Designing an antibody Fv against CopZ

The starting design was an antibody Fv set against the helices and adjoining loops of the copper resistance protein CopZ from Pseudomonadota.

Target sequence: MPTFDVRGMTCGHCVKAVTASIHELDPAARVDVDLAGGVVKVESDRPAEAIANAIVEAGYEARPVS

Starting design: VH: EVQLVESGGGLVQPGGSLRLSCAASGFTLNNVKMNWVRQAPGKGLEWVSYINTSIGITYYADSVKGRFTISRDNAKNSLYLQMNSLRAEDTAVYYCARLMPPGADNRQYGHWGQGTLVTVSS VL: DIQLTQSPSSLSASVGDRVTITCQASQDDDFILNWYQQKPGKAPKLLIYDDSTLKTGVPSRFSGSGSGTDFTFTISSLQPEDIATYYCQQDNGTPPLTFGGGTKVEIK

Predicted complex (target, then binder):
Amino acid sequence: MPTFDVRGMTCGHCVKAVTASIHELDPAARVDVDLAGGVVKVESDRPAEAIANAIVEAGYEARPVS
Amino acid sequence: EVQLVESGGGLVQPGGSLRLSCAASGFTLNNVKMNWVRQAPGKGLEWVSYINTSIGITYYADSVKGRFTISRDNAKNSLYLQMNSLRAEDTAVYYCARLMPPGADNRQYGHWGQGTLVTVSS
Amino acid sequence: DIQLTQSPSSLSASVGDRVTITCQASQDDDFILNWYQQKPGKAPKLLIYDDSTLKTGVPSRFSGSGSGTDFTFTISSLQPEDIATYYCQQDNGTPPLTFGGGTKVEIK
């Protein structure tokens, strides 16, 4: 449901890196990464800001889409 | 320029305690993933501990679980490793590091400090 | 945990030689592989990340290749300043991180 515009995902390992970082915050989250589109969708109870920070901590730029 | 500077190493007897510090500059420690890595004399690199500073999640190598504690102080922009119940096999140079995340191309990553030597000996 | 086995543990080569180091993982877990150079008395320096990407400022004689469980690090033309120990390192997005045992490179 919450969607994030993500920049800097430049390699094939990025899906696992983003997913792992979000799962560190919320292990139950469902994460869908569209690498080509630069979009990450996350089903989670955590605030969008915390999820965006998890993506930033994985090494990327992230903004919630509103 | 990113810099990491370790301090606090020294000579300590088995069973003793020591607190290592890592002062960071060129970035803030409030939303980062940081590691301690050690290297025994003449040996290879061994990962020791990890912290995600934004959410406080920590991990430890099995060899140090229950004896070592990683922490940080955001106001001092510093990372710490509290080492208790030290053993001879903990003798090593200890590095703090901000490792390169998968897929990132960012000058903030891939940096290591110079290391600080911990010697555990009678 | 993923274990990394580097081969050889040491080697000696002449200036200008092609040097090849291998790193074999105990299992394929869609991890990335990095390569570090460590000179005596210094901290490790990242040369190659994401299996094959050269870090900015690293000379083009260094390269990495491979995937899955089998990875190779190459120095196309060994220089005197390349005397060091080289380590592979894996990262699958979560700890534990693991390092290979290292390969010591000397000039004969």

All structures and binding outcomes here came from computation, and none was measured. Numbering runs sequentially along each chain, without an antibody scheme.

Heavy-chain CDR-H1 and CDR-H2 gathered around the target's acidic Glu24 and Glu57, while CDR-H3 lay along target Ala58 to Tyr60. The light chain met target His13 and Lys16, largely through aspartates.

1. The first mutant had heavy-chain arginine in place of Asn52, which hydrogen-bonded to target Glu24 and Glu57, and tyrosine in place of heavy-chain Asp105, which had no steady contact. It was a better predicted binder and became the current lead. The arginine formed salt bridges with both glutamates and hydrogen-bonded to target Ser21, while the tyrosine found no lasting partner. Charge pairing probably helped, though neither mutation was tested alone.

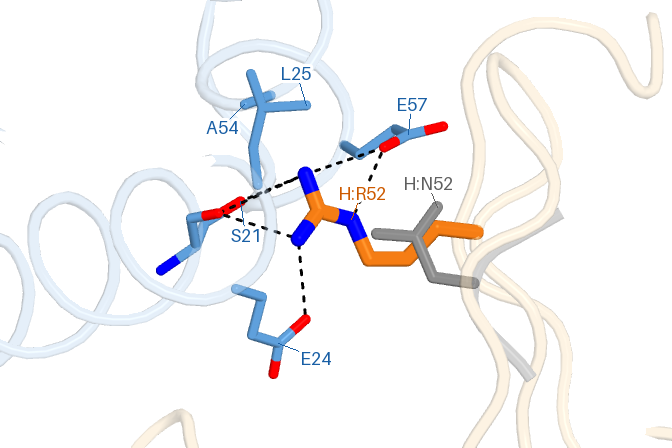
Heavy-chain arginine (orange) in place of Asn52 (gray), with target residues including Ser21, Glu24 and Glu57 (blue). Each close-up shows one of several predicted models, with close polar atoms joined by dashes; only those that persist from model to model count as bonds in the text.

2. Next came glutamate in place of heavy-chain Arg52, threonine in place of heavy-chain Ile57 and tyrosine in place of light-chain Phe31. The arginine had bridged the acidic pair, the isoleucine rested on target Glu24, and the phenylalanine grazed target His13. The result was a far poorer predicted binder with no reliable pose. Repulsion between the new glutamate and the target's own is a plausible cause.

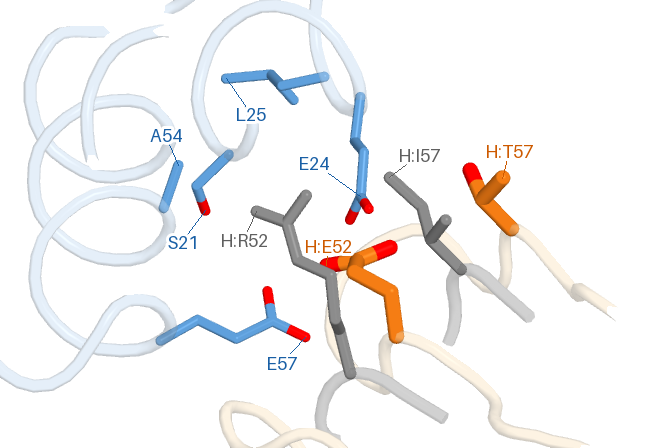
Heavy-chain glutamate in place of Arg52 and threonine in place of Ile57, with target Glu24 and Glu57.

3. The heavy chain received isoleucine in place of Val32, which brushed target Glu57, asparagine in place of the bridging Arg52, and serine in place of Tyr109, which hydrogen-bonded to the backbone of target Gly59. This mutant was a poorer predicted binder. Isoleucine packed against target Glu57, but asparagine held only Glu24 and serine had no stable contact. The lost polar bonds probably outweighed the added packing.

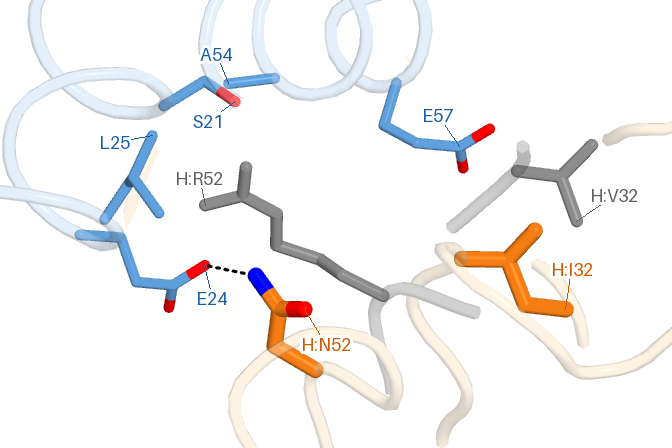
Heavy-chain asparagine in place of Arg52 and isoleucine in place of Val32, with target Glu24 and Glu57.

4. This mutant combined proline in place of heavy-chain Ser54, phenylalanine in place of heavy-chain Tyr109 and threonine in place of light-chain Asp29. The old residues bonded to target Glu57, Gly59 and Lys16, respectively. A poorer predicted binder resulted, and its placement was uncertain. Removing two hydroxyls and a negative charge may have weakened several attachments at once.

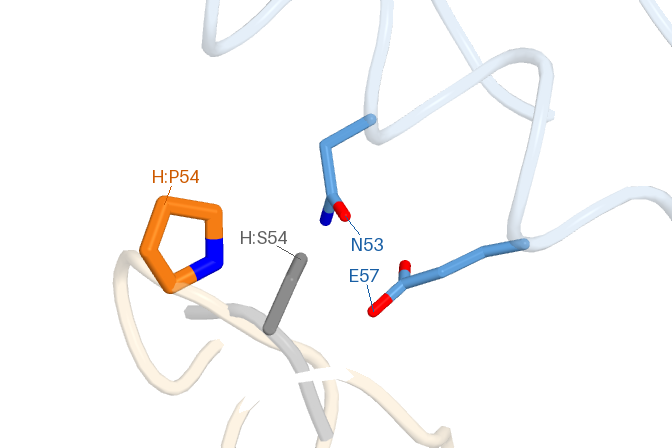
Heavy-chain proline in place of Ser54, with target Asn53 and Glu57.

5. Heavy-chain valine in place of Arg52 and threonine in place of Ser54 altered two partners of target Glu57. With them came serine in place of light-chain Asp30, which hydrogen-bonded to target His13. The combination was a far poorer predicted binder. No trustworthy pose emerged, but a short, nonpolar valine presumably could not satisfy the target's glutamates.

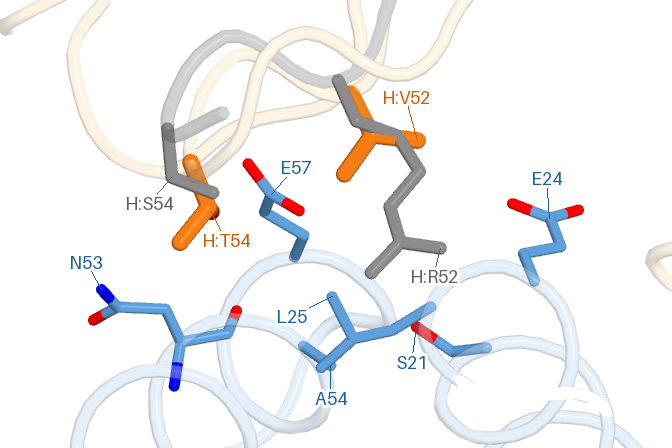
Heavy-chain valine in place of Arg52 and threonine in place of Ser54, overlaid on the earlier pose with target Glu24, Asn53 and Glu57.

6. The heavy chain took valine in place of Asn31, glycine in place of Arg52 and arginine in place of Ser54. The asparagine had touched target Asn53 and Val56, and the other two bonded to target Glu57. This was a much poorer predicted binder, and it could not be placed with confidence. An arginine two positions along apparently did not make up for the polar groups removed.

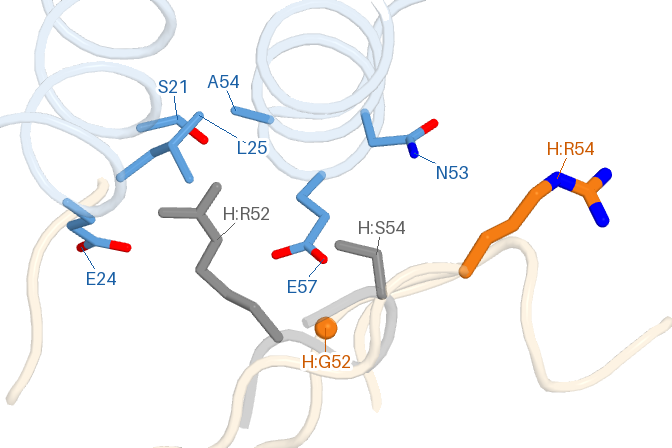
Heavy-chain glycine in place of Arg52 and arginine in place of Ser54, with target Glu24, Asn53 and Glu57.

7. Heavy-chain asparagine in place of the bridging Arg52 came with tryptophan in place of heavy-chain Tyr109, the partner of target Gly59, and phenylalanine in place of light-chain Gly93, which scarcely reached target Ala17 and Ala20. A better predicted binder, this mutant became the current lead. Phenylalanine lay against target His13, Lys16 and Ala17, and tryptophan against Glu57. Asparagine hydrogen-bonded to target Glu24, which gained a salt bridge from heavy-chain Lys33. Since the same asparagine appeared in mutant 3, the new aromatic packing is the likelier source of the gain.

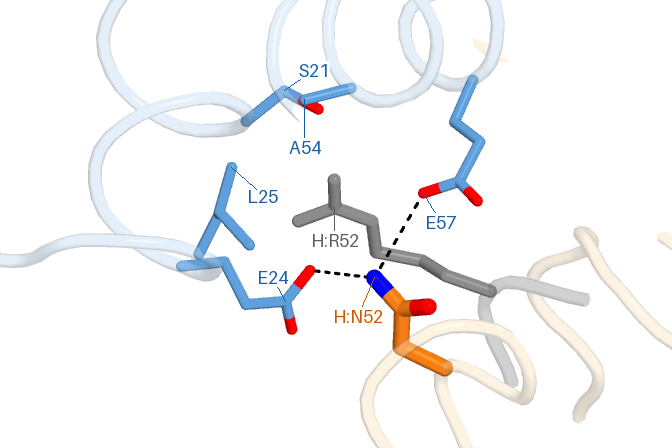
Heavy-chain asparagine in place of Arg52, with target Ser21, Glu24 and Glu57.

8. Lysine in place of heavy-chain Gly103 was paired with leucine in place of light-chain Ile32. The glycine shared a backbone hydrogen bond with target Ala58, and the isoleucine leaned on target His13. The pair made a poorer predicted binder. Leucine kept the histidine contact, whereas lysine rested on target Gly59 without the backbone bond. The loop may need glycine's flexibility to make that bond.

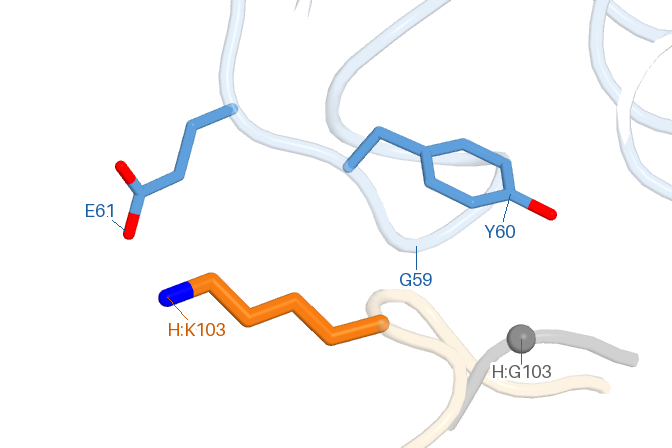
Heavy-chain lysine in place of Gly103, with target Gly59, Tyr60 and Glu61 and the old binder overlaid on the new pose.

9. Within heavy-chain CDR-H3, the mutations were lysine in place of Met100, proline in place of Ala104 and tyrosine in place of Trp109. Methionine had no steady contact, alanine skimmed target Gly59, and tryptophan lay on target Glu57. The mutant was a better predicted binder and took over as the current lead. Proline packed against target Gly8 and Tyr60, tyrosine hydrogen-bonded to target Glu57 and the Val56 backbone, and lysine found no regular partner. Heavy-chain Tyr105, carried since mutant 1, now engaged target Arg7 and Gly59. Proline may have stiffened the loop in a suitable shape, though its share was not isolated.

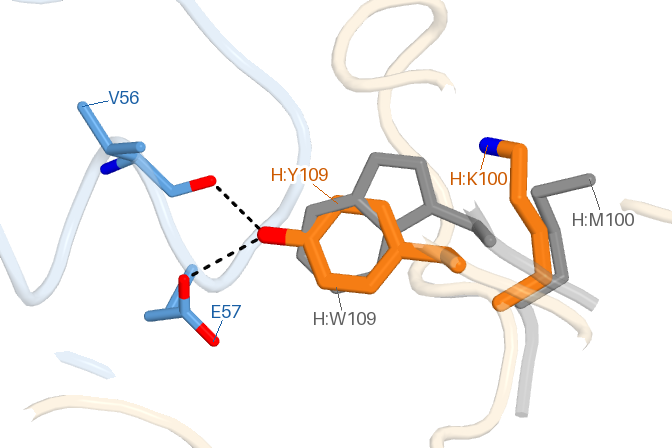
Heavy-chain tyrosine in place of Trp109 and lysine in place of Met100, with target Val56 and Glu57.

10. This mutant had asparagine in place of heavy-chain Tyr50, tyrosine in place of heavy-chain Arg98 and tyrosine in place of light-chain Asp30. The originals bonded to target Glu24, Glu57 and His13, respectively. It was a roughly equal predicted binder, so the current lead stayed. Those bonds disappeared, but heavy-chain Tyr59 picked up target Glu24 and heavy-chain Asn31 added contacts with target Asn53 and Glu57, perhaps compensating.

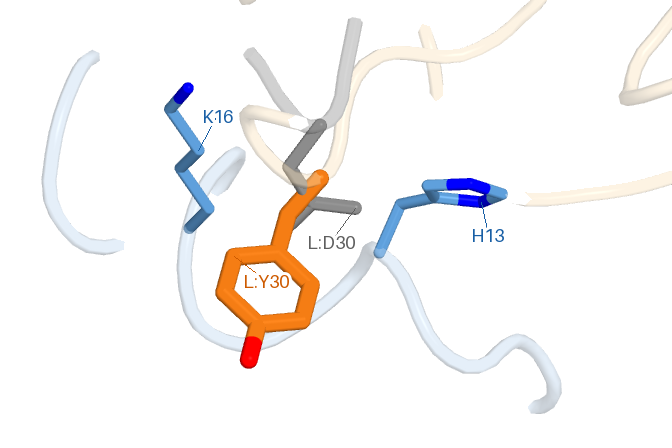
Light-chain tyrosine in place of Asp30, with target His13 and Lys16.

11. Heavy-chain methionine in place of Asn52 and leucine in place of Arg98 changed partners of target Glu24 and Glu57. They accompanied tyrosine in place of light-chain Phe93, which covered target His13, Lys16 and Ala17. The outcome was a poorer predicted binder. Tyrosine preserved that coverage, but methionine offered only packing and leucine lost the salt bridge. Weaker polar pairing with the glutamates seems the likeliest reason.

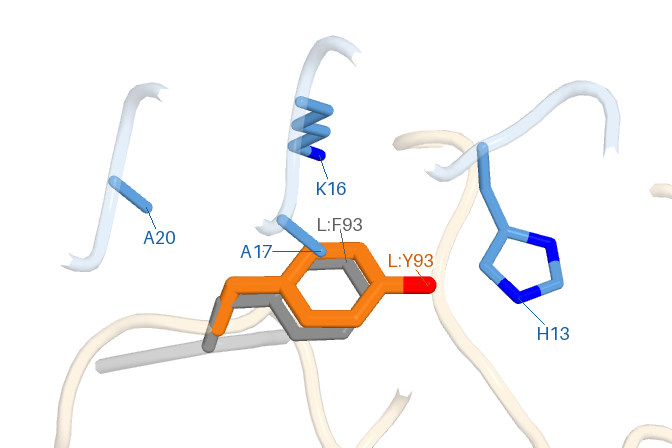
Light-chain tyrosine in place of Phe93, with target His13, Lys16, Ala17 and Ala20.

12. Leucine in place of heavy-chain Tyr59, which just reached target Glu24, joined tyrosine in place of light-chain Ile32, which sat against target His13. Together they gave a poorer predicted binder. Leucine made no lasting contact. Tyrosine still touched the histidine, whose hydrogen bonds shifted from light-chain Asp30 and Asp51 to light-chain Phe31 and Asp50. This exchange does not clearly explain the decline.

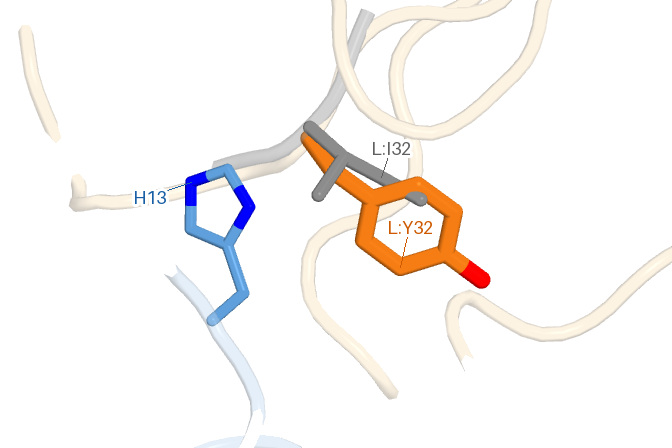
Light-chain tyrosine in place of Ile32, with target His13.

13. The heavy chain received asparagine in place of Pro101, isoleucine in place of Gly103 and aspartate in place of Pro104. Between them, the old residues touched target Gly8 and Ala58 to Tyr60. This was a far poorer predicted binder. Asparagine lost contact, isoleucine met target Ala58 without the backbone bond, and aspartate only grazed target Gly59. Replacing the prolines and glycine probably disrupted the loop's shape.

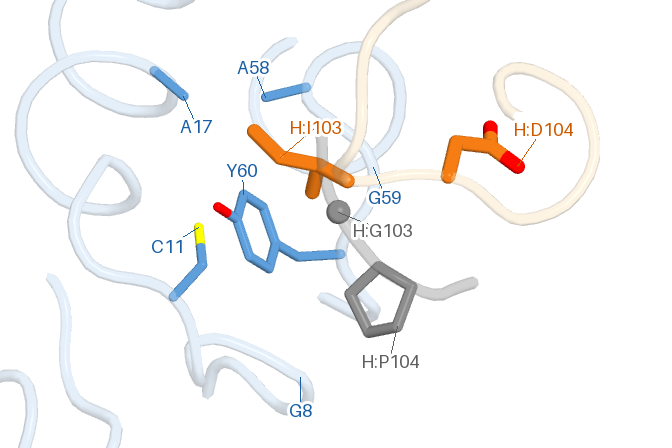
Heavy-chain isoleucine in place of Gly103 and aspartate in place of Pro104, with target Gly8, Ala58, Gly59 and Tyr60.

14. Here the heavy chain had tyrosine in place of Lys33, glutamine in place of Asn52 and aspartate in place of Pro104. Lysine had salt-bridged target Glu24, asparagine hydrogen-bonded to it, and proline rested on target Gly8 and Tyr60. A much poorer predicted binder followed. The new residues hydrogen-bonded to target Glu24, Glu57 and Gly59, respectively, which apparently did not repay the lost salt bridge and proline packing.

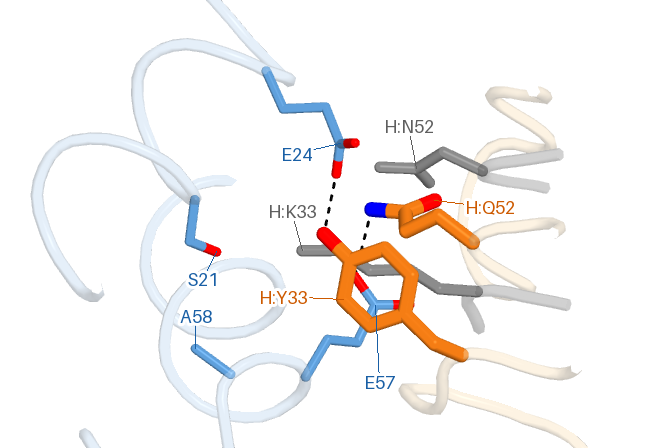
Heavy-chain tyrosine in place of Lys33 and glutamine in place of Asn52, with target Ser21, Glu24 and Glu57.

15. Heavy-chain tyrosine in place of Arg98, phenylalanine in place of Gly103 and isoleucine in place of Pro104 changed partners of target Glu57, Ala58 and Tyr60, respectively. The mutant was a poorer predicted binder. Of the new residues, only phenylalanine even brushed the target, and heavy-chain Pro101 and Pro102 also lost packing. The bulkier side chains may have displaced the loop.

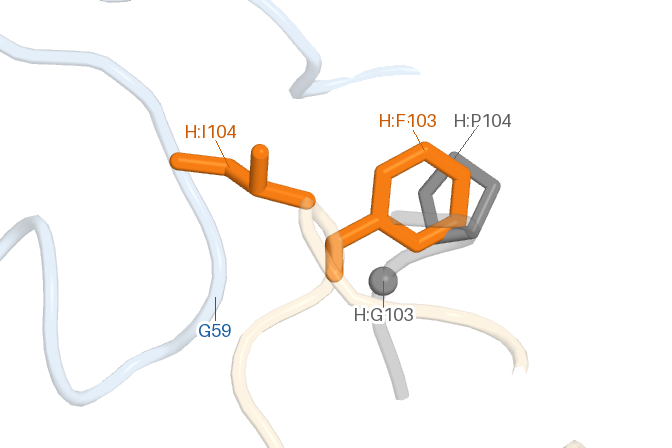
Heavy-chain phenylalanine in place of Gly103 and isoleucine in place of Pro104, with target Gly59 and the old binder overlaid on the new pose.

The best design was mutant 9, a far better predicted binder than the start, with an interface modelled at moderate confidence. It carried heavy-chain Lys100, Pro104 and Tyr105 and light-chain Phe93. Heavy-chain positions 52 and 109 had returned to their original residues.

Final design: VH: EVQLVESGGGLVQPGGSLRLSCAASGFTLNNVKMNWVRQAPGKGLEWVSYINTSIGITYYADSVKGRFTISRDNAKNSLYLQMNSLRAEDTAVYYCARLKPPGPYNRQYGHWGQGTLVTVSS VL: DIQLTQSPSSLSASVGDRVTITCQASQDDDFILNWYQQKPGKAPKLLIYDDSTLKTGVPSRFSGSGSGTDFTFTISSLQPEDIATYYCQQDNFTPPLTFGGGTKVEIK

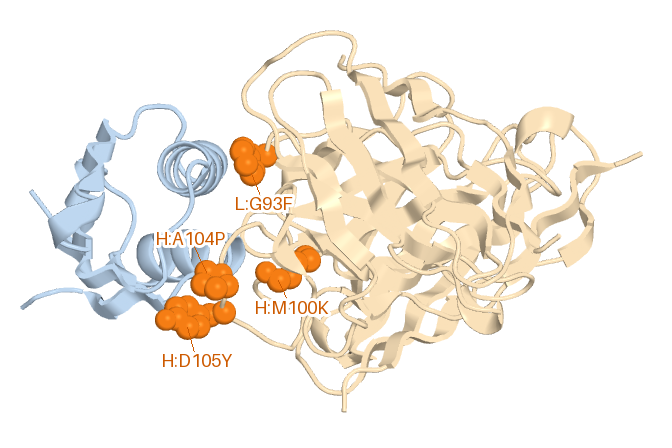
The final complex, with the target pale blue, the binder pale orange and side chains that differ from the start as orange spheres.

At target Glu24 and Glu57, the predictions favored positive charges and hydrogen-bond donors, notably heavy-chain Lys33, Tyr109 and either asparagine or arginine at position 52. Heavy-chain Tyr50 and Arg98 also made bonds there but were replaceable in one combination. Along target Ala58 to Tyr60, they favored a closely fitted loop of heavy-chain Pro101, Gly103 and Pro104, followed by aromatic Tyr105. At target His13 and Lys16, they favored an aromatic ring at light-chain position 93, with light-chain Ile32 and the nearby aspartates retained.

The predictions disfavored acidic or nonpolar residues at heavy-chain position 52, large side chains at heavy-chain position 103, and loss of those prolines. Because every mutant combined mutations, each preference remains an inference.